Q: The target is cold-shock protein: MAKGTVDFFHERKGYGFIATDDADDDVFFHMEDIEGPDLEEGQDVEFDIDDAPKGPRASNLSRQ

The starting antibody Fv is: VH: QVQLVQSGAEVKKPGASVKVSCKASGYTFGKSRMHWVRQAPGQGLEWMGYISSRMDYLKYAQNFQDRVTMTRDTSISTAYMELSRLRSDDTAVYYCARTIKTSGGMKVIAYWGQGTTVTVSS VL: DIVMSQSPSSLSASVGDRVTITCKSSQSLTLSSSGRNFLAWYQQKPGKSPKLLIYWASTRESGVPDRFSGSGSGTDFTLTISSLQPEDFATYYCQQFMSGYTFGQGTKLEIK

Modelled complex:
Amino acid sequence: MAKGTVDFFHERKGYGFIATDDADDDVFFHMEDIEGPDLEEGQDVEFDIDDAPKGPRASNLSRQ
Amino acid sequence: QVQLVQSGAEVKKPGASVKVSCKASGYTFGKSRMHWVRQAPGQGLEWMGYISSRMDYLKYAQNFQDRVTMTRDTSISTAYMELSRLRSDDTAVYYCARTIKTSGGMKVIAYWGQGTTVTVSS
Amino acid sequence: DIVMSQSPSSLSASVGDRVTITCKSSQSLTLSSSGRNFLAWYQQKPGKSPKLLIYWASTRESGVPDRFSGSGSGTDFTLTISSLQPEDFATYYCQQFMSGYTFGQGTKLEIK
């Protein structure tokens, strides 16, 4: 499991990027990938990193 | 060595727009965020927003969301900041600035352009 | 959203003095998982661009003299210059980088 911090969140479109030491680029996420209230910038998360055509994407995303 | 070189001073009338450019050298432009920060005469630093290196996502400071547009042209390593509907209190020095990556992957502003003076007067 | 306030707005000091500048945020800047603090300090001399001094509240940027130190957590942070040098007279800004990038209003440090 990788660890990081939500560094960018687009409230209306429901997507964002996680800053982490575990990847060279920020890791993409969408709120469809997690239940509950919207994530906030500055929030701690745990996740797995999947390779995708547009760059790394989070899976198994959880708060804290 | 990273260098950020900005376009020259501008004088504008209220209601006009200004577009400031910032050319990066020494590093691949598309791999870092470009920030814009302004400073009115005798005042502090005011963050305006950033444009990211990938997917052209960006974040604008709340005060500027309706008037600012940030873009980039990776083929010439240049970022742009356009501020529309100018007012006299937009008179300031406008800086571009680049981040470095720190522990945890978070980014801190570290490299600054020389600044571009924009004067808005009637 | 996160508001940063500095105090004092200005101060006068002599070469060799120890000075402290404080910075408060409207929200905690402490990352709960690691305890790291999303706070940076910048120095700006008249007519020049700002220069990064400290990030993560206490980590000095490369090339910054060790007389500069930062401390604090939560909402309260301090920049200390342990023995003021002639080249240290400048304006100092704190800045949060947790959500957006908000600067304090600045503290002007003058000779006197």
């Amino acid at each position: 499991m990788a660890k990081g911090t939500v560094d960018f969140f687009h409230e209306r479109k429901g997507y964002g990027f996680i800053a982490t030491d575990d990847a060279d680029d920020d890791v993409f996420f969408h709120m469809e990938d997690i239940e509950g209230p919207d994530l906030e910038e500055g929030q701690d998360v745990e996740f797995d990193i999947d390779d995708a055509p547009k760059g790394p994407r989070a899976s198994n995303l959880s708060r804290q | 060595q990273v260098q950020l070189v900005q376009s020259g001073a501008e004088v504008k009338k209220p209601g006009a727009s200004v577009k400031v450019s910032c050319k990066a050298s020494g590093y691949t432009f598309g791999k870092s965020r470009m920030h814009w920060v302004r400073q009115a005469p005798g005042q502090g630093l005011e963050w305006m927003g950033y444009i990211s290196s990938r997917m052209d996502y960006l974040k604008y400071a709340q005060n500027f969301q309706d008037r600012v547009t940030m873009t980039r042209d990776t083929s010439i390593s240049t970022a742009y900041m356009e501020l529309s509907r100018l007012r006299s209190d937009d008179t300031a020095v406008y800086y571009c600035a680049r981040t470095i990556k720190t522990s945890g992957g978070m980014k801190v502003i570290a490299y600054w352009g020389q600044g571009t003076t924009v004067t808005v007067s009637s | 959203d996160i508001v940063m306030s500095q105090s004092p707005s200005s101060l006068s000091a002599s070469v060799g003095d120890r000075v402290t500048i404080t910075c408060k945020s409207s929200q905690s800047l402490t990352l709960s998982s690691s305890g790291r603090n999303f706070l940076a300090w910048y120095q700006q001399k008249p007519g020049k661009s700002p220069k990064l001094l400290i990030y993560w509240a206490s980590t000095r940027e490369s090339g910054v003299p060790d007389r500069f130190s930062g401390s604090g957590s939560g909402t309260d942070f301090t920049l200390t210059i342990s023995s003021l040098q002639p080249e240290d007279f400048a304006t100092y800004y704190c800045q949060q980088f947790m959500s957006g990038y908000t600067f304090g209003q600045g503290t002007k440090l003058e000779i006197k």

A: All the structures and binding outcomes here are computed predictions, not measurements.

Q: Numbering each chain sequentially, does changing VH lysine 101 to proline make the antibody bind less or more avidly?

A: Far less avidly, by prediction. In CDR-H3, Lys101 hydrogen-bonds to the backbone of target Asp24. The proline design has no reliable bound structure, but proline cannot donate that bond and may also distort the loop. The starting design remains the parent, the one on which changes are made.

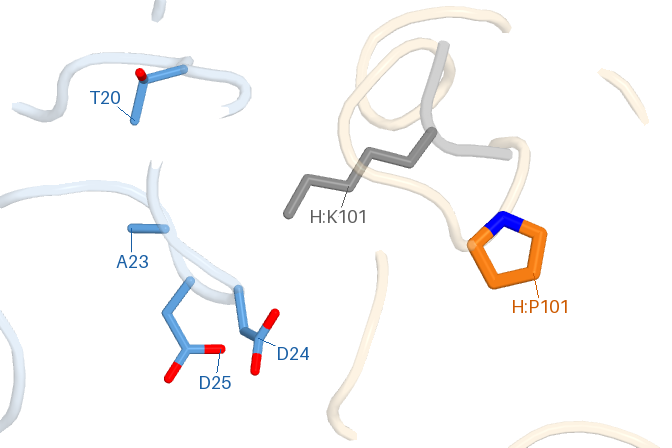
VH lysine 101 to proline, overlaid on the parent's pose, with the old side chain gray, the new one orange, and target Thr20, Ala23, Asp24 and Asp25 blue. Each close-up shows one of several predicted models, with close polar atoms joined by dashes; the text goes by what most predictions agree on, which may be fewer bonds.

Q: Is VH lysine 59 to tyrosine expected to enhance or reduce affinity?

A: It is expected to reduce it. Lys59, in CDR-H2, forms a salt bridge with target Glu41. Where tyrosine would sit is uncertain, but losing the positive partner for that carboxylate is a likely cost. Lysine stays.

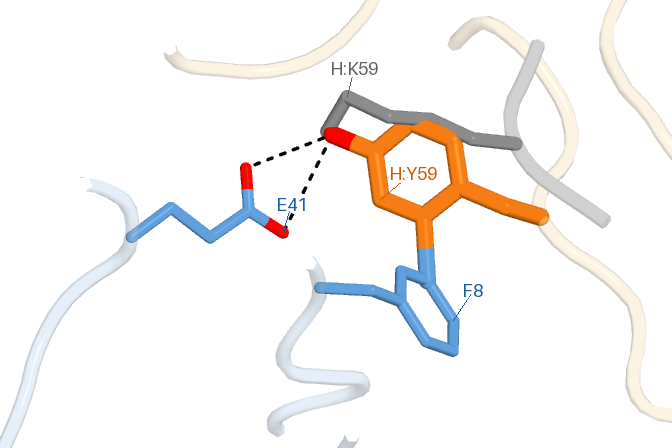
VH lysine 59 to tyrosine, with target Phe8 and Glu41.

Q: Would VH glycine 104 to serine be a step backward?

A: Yes, predicted binding worsens sharply. Gly104 in CDR-H3 uses its backbone to hydrogen-bond with target Asp21 and the backbone of target Thr20. The serine design cannot be placed with confidence. Such a close approach may depend on glycine's small size or flexibility, and the parent keeps it.

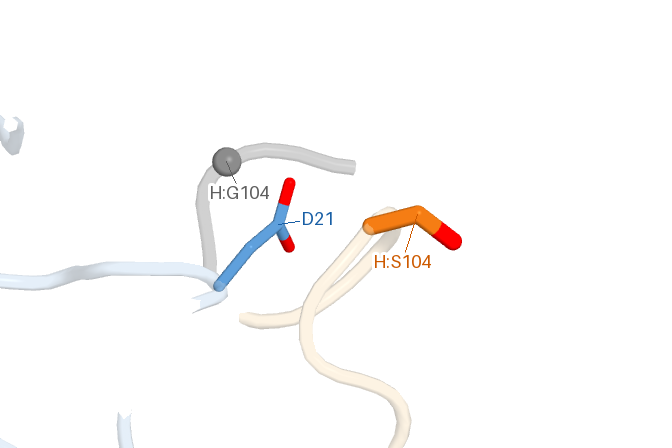
VH glycine 104 to serine, overlaid on the parent's pose, with target Asp21.

Q: Does the design with VH glycine 105 to asparagine bind less or more avidly than the parent?

A: Much less avidly in the model, so it is dropped. The backbone of Gly105 also hydrogen-bonds to target Asp21. No dependable complex emerges with asparagine, whose side chain may crowd the place where CDR-H3 meets this target loop.

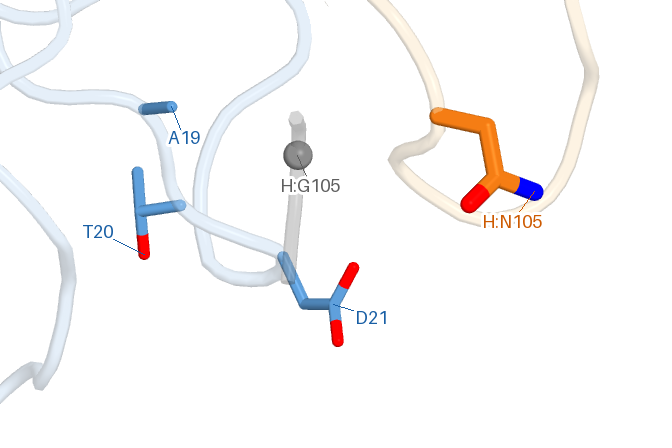
VH glycine 105 to asparagine, overlaid on the parent's pose, with target Ala19, Thr20 and Asp21.

Q: Should VL serine 32 to aspartate raise or lower affinity?

A: It is expected to do neither. Ser32 in CDR-L1 hydrogen-bonds to target Asp44, whereas aspartate puts a like charge beside it. VL Leu31 also loses its packing against Asp44, and VL Met98 its packing against target Gly42. These contacts look unfavorable and do not explain the even result. Serine is retained.

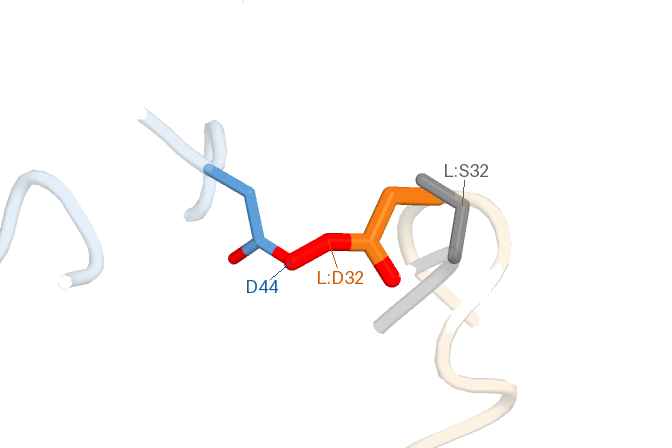
VL serine 32 to aspartate, with target Asp44.

Q: Would VH arginine 54 to proline set the binder back?

A: No, it is a predicted step forward, and this design becomes the parent. Arg54 in CDR-H2 hydrogen-bonds to the backbone of target Asp26 and Lys54, while proline makes no lasting contact. The contacts therefore do not account for the gain; proline may hold the loop in a useful shape.

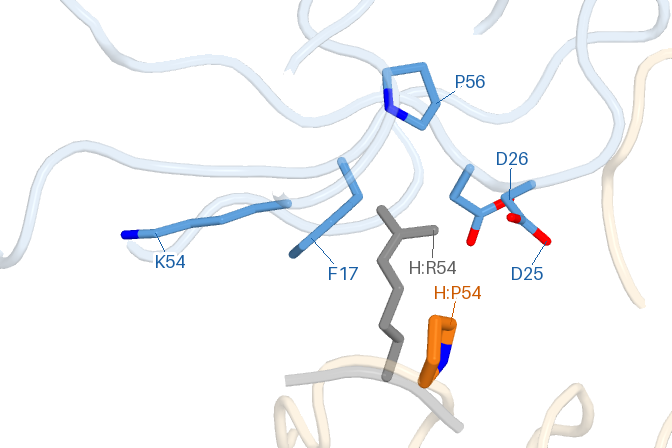
VH arginine 54 to proline, with target Phe17, Asp25, Asp26, Lys54 and Pro56.

Q: With VH methionine 55 to isoleucine, is binding weaker or tighter than the new parent's?

A: It is modelled as far weaker, so methionine stays. Met55 in CDR-H2 rests against Phe17 on a target strand. The isoleucine design has no trustworthy pose. Both residues are hydrophobic, which suggests that methionine's reach or unbranched shape matters.

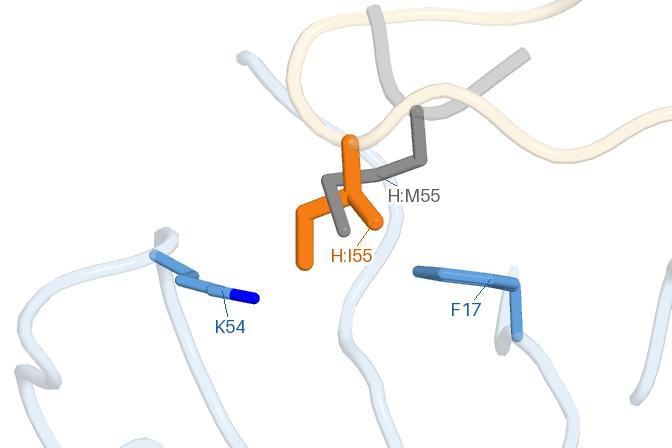
VH methionine 55 to isoleucine, with target Phe17 and Lys54.

Q: Is VH methionine 106 to lysine expected to be affinity-enhancing or affinity-reducing?

A: The expectation is a large reduction. Met106 in CDR-H3 lies against target Thr5, Asp7 and Ala19, all on strands. Lysine might seem a partner for Asp7, yet no convincing complex forms. Burying its charge could cost more than any pairing returns. The parent is unchanged.

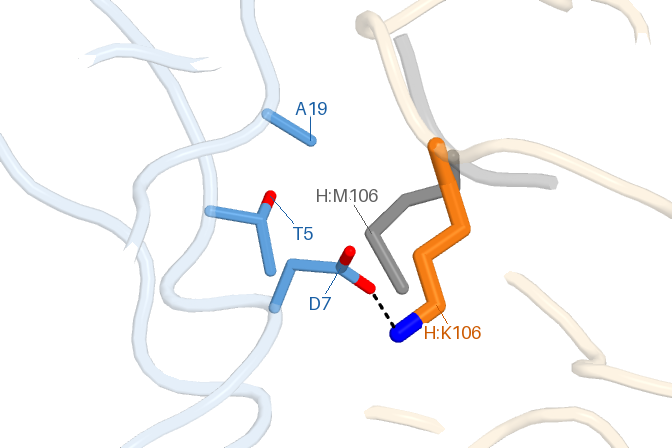
VH methionine 106 to lysine, with target Thr5, Asp7 and Ala19.

Q: Would VH methionine 106 to valine be a step backward?

A: Yes, computed binding falls steeply, and valine is set aside. Its placement is unresolved, but being nonpolar is apparently not enough. A short, branched side chain probably cannot span the patch that methionine covers.

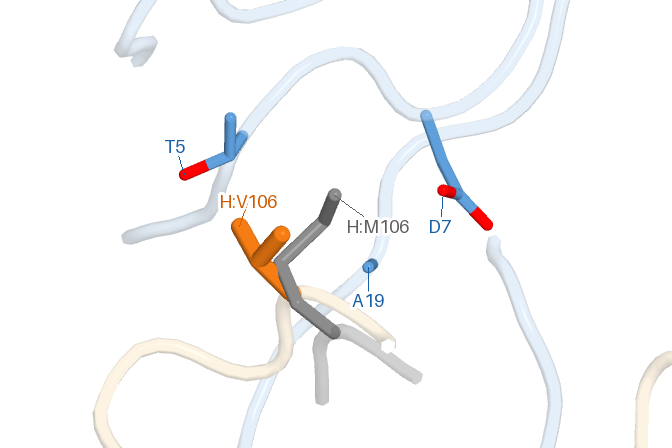
VH methionine 106 to valine, with target Thr5, Asp7 and Ala19.

Q: Does VH methionine 106 to arginine give less or more avid binding?

A: Far less avid, the prediction says, again without a settled pose. Arginine has length, but ends in a bulky charged group. Together, the three replacements suggest that this patch favors a long, flexible, uncharged side chain. Met106 remains.

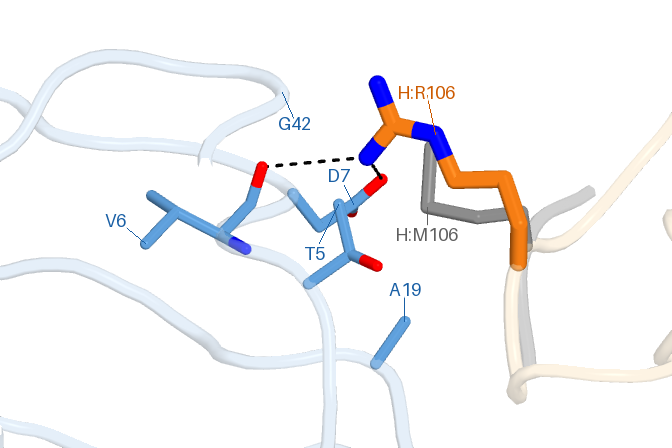
VH methionine 106 to arginine, with target Thr5, Val6, Asp7, Ala19 and Gly42.

Q: Is VH glycine 105 to threonine likely to enhance or reduce affinity?

A: It is expected to reduce it greatly, so glycine stays. The threonine design gives no firm structure in which to check the backbone bond to target Asp21. As with asparagine, a side chain may be in the way, or the loop may need a bend that glycine makes more easily.

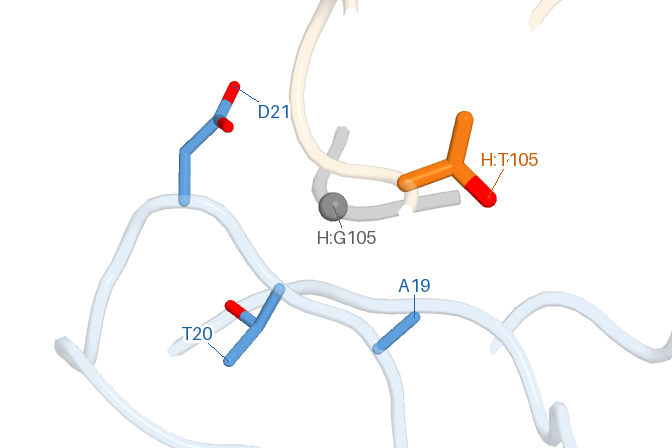
VH glycine 105 to threonine, overlaid on the parent's pose, with target Ala19, Thr20 and Asp21.

Q: Would the binder lose ground with VL leucine 31 to glycine?

A: No, it takes a large step forward in predicted binding, and this becomes the parent. Leu31 in CDR-L1 lies against target Gly42 before the change; glycine only grazes target Asp44. Its neighbors rearrange, however. VL Ser32 gains a hydrogen bond to target Gln43, and the backbones of VL Ser32 and Ser33 gain bonds to Asp44, although the Ser33 side chain loses its own. Glycine plausibly lets the loop settle better against this strand.

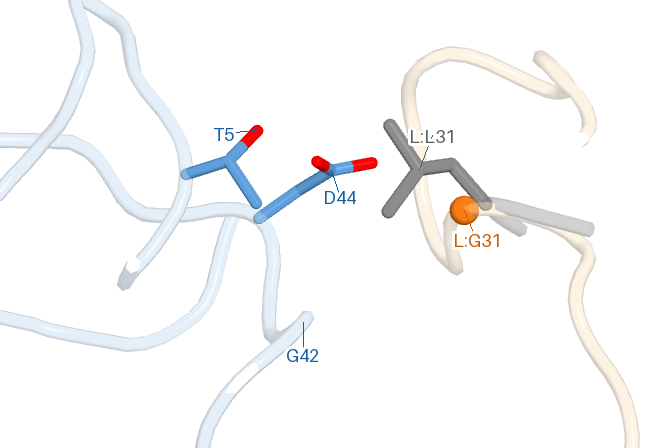
VL leucine 31 to glycine, with target Thr5, Gly42 and Asp44.

Q: Does the design with VH threonine 102 to isoleucine bind less or more avidly than that parent?

A: More avidly, as modelled, and the change is carried forward. At this CDR-H3 position, threonine and isoleucine both merely brush target Asp21, so the contacts leave the improvement unexplained.

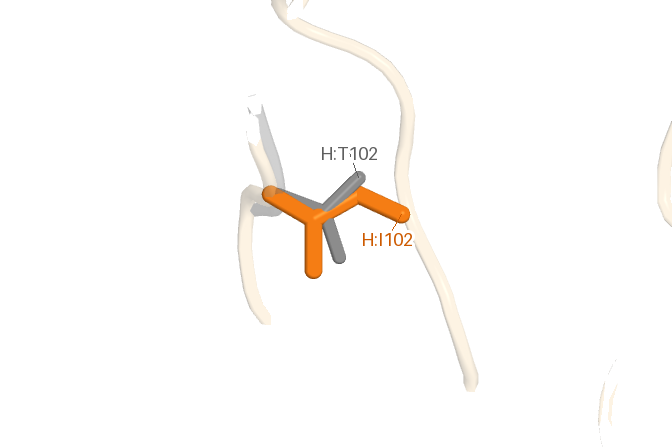
VH threonine 102 to isoleucine, with no target residue near enough to draw.

Q: Should VL phenylalanine 38 to tyrosine strengthen or weaken binding?

A: It is expected to weaken it. Phe38 in CDR-L1 sits against target Thr5. Tyrosine keeps that packing and adds a hydrogen bond to Thr5, but the bond may not repay the cost of taking its hydroxyl out of water. Phenylalanine is kept.

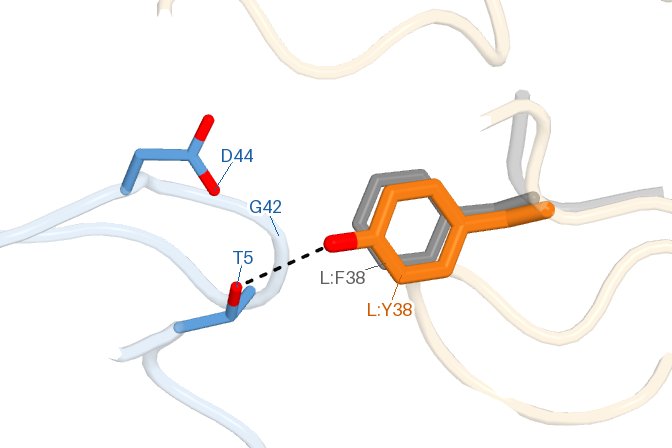
VL phenylalanine 38 to tyrosine, with target Thr5, Gly42 and Asp44.

Q: Would VL glutamate 61 to glutamine be a step backward?

A: No, the prediction is more like standing still. Neither residue at this CDR-L2 position holds a contact with the target, so the charge is probably too distant to matter. The parent keeps glutamate.

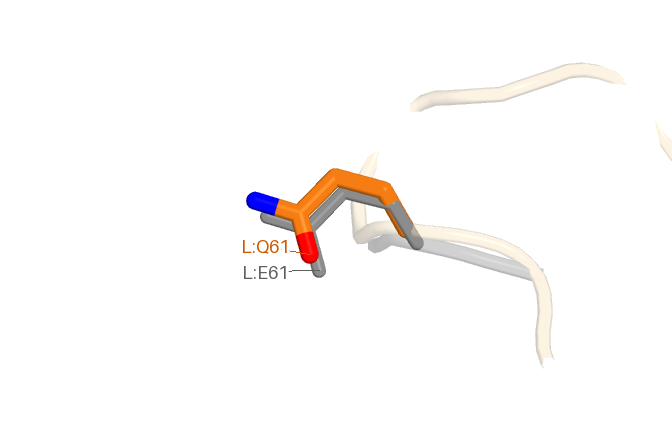
VL glutamate 61 to glutamine, with no target residue within drawing range.

Q: Does VH tyrosine 57 to methionine make binding less or more avid?

A: About equally avid, by computation. Tyr57 in CDR-H2 packs against target Phe8 and Phe17 and hydrogen-bonds to target Asp26. Methionine keeps the packing without the bond, while VH Tyr50, Pro54 and Met55 gain packing against target Phe8, Phe17 and Tyr15, respectively. The gains may offset the loss. Tyrosine stays.

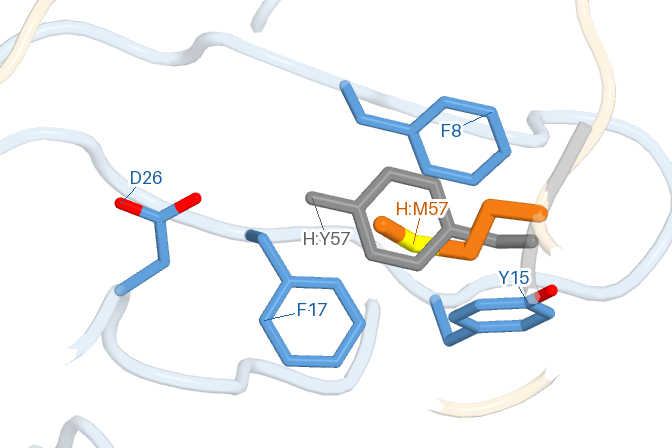
VH tyrosine 57 to methionine, with target Phe8, Tyr15, Phe17 and Asp26.

Q: Which design is best overall?

A: The one combining VH arginine 54 to proline, VL leucine 31 to glycine and VH threonine 102 to isoleucine. It is predicted to bind far better than the start, with a confidently modelled interface.

Its sequence is: VH: QVQLVQSGAEVKKPGASVKVSCKASGYTFGKSRMHWVRQAPGQGLEWMGYISSPMDYLKYAQNFQDRVTMTRDTSISTAYMELSRLRSDDTAVYYCARTIKISGGMKVIAYWGQGTTVTVSS VL: DIVMSQSPSSLSASVGDRVTITCKSSQSLTGSSSGRNFLAWYQQKPGKSPKLLIYWASTRESGVPDRFSGSGSGTDFTLTISSLQPEDFATYYCQQFMSGYTFGQGTKLEIK

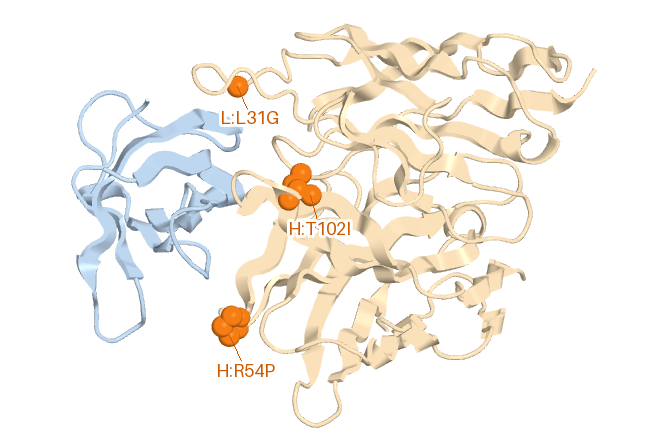
The whole final complex, with the target pale blue, the binder pale orange and side chains that differ from the start as orange spheres.

Q: What does this target want from a binder?

A: The predictions favor positive side chains facing its acidic residues. In the best design, VH Lys31 pairs with target Asp25, VH Arg33 with Asp7, VH Lys107 with Asp7 and Asp26, and VH Lys59 with Glu41, while VH Lys101 bonds to the Asp24 backbone. Of these, only Lys59 and Lys101 are tested by a change.

Against the strands, they favor well-fitted nonpolar groups: VH Met106 on target Thr5, Asp7 and Ala19, VH Met55 on Phe17, tyrosine or methionine at VH 57 on Phe8 and Phe17, and VL Phe38 on Thr5. They also favor glycines at VH 104 and 105 beside target Asp21, and glycine at VL 31, with neighboring serines bonding to target Gln43 and Asp44. Proline at VH 54 and isoleucine at VH 102 help for less clear reasons.

They argue against adding side chains to those CDR-H3 glycines, putting charge at VH 106, using short branched residues at VH 55 or 106, and placing proline at VH 101 or tyrosine at VH 59 or VL 38.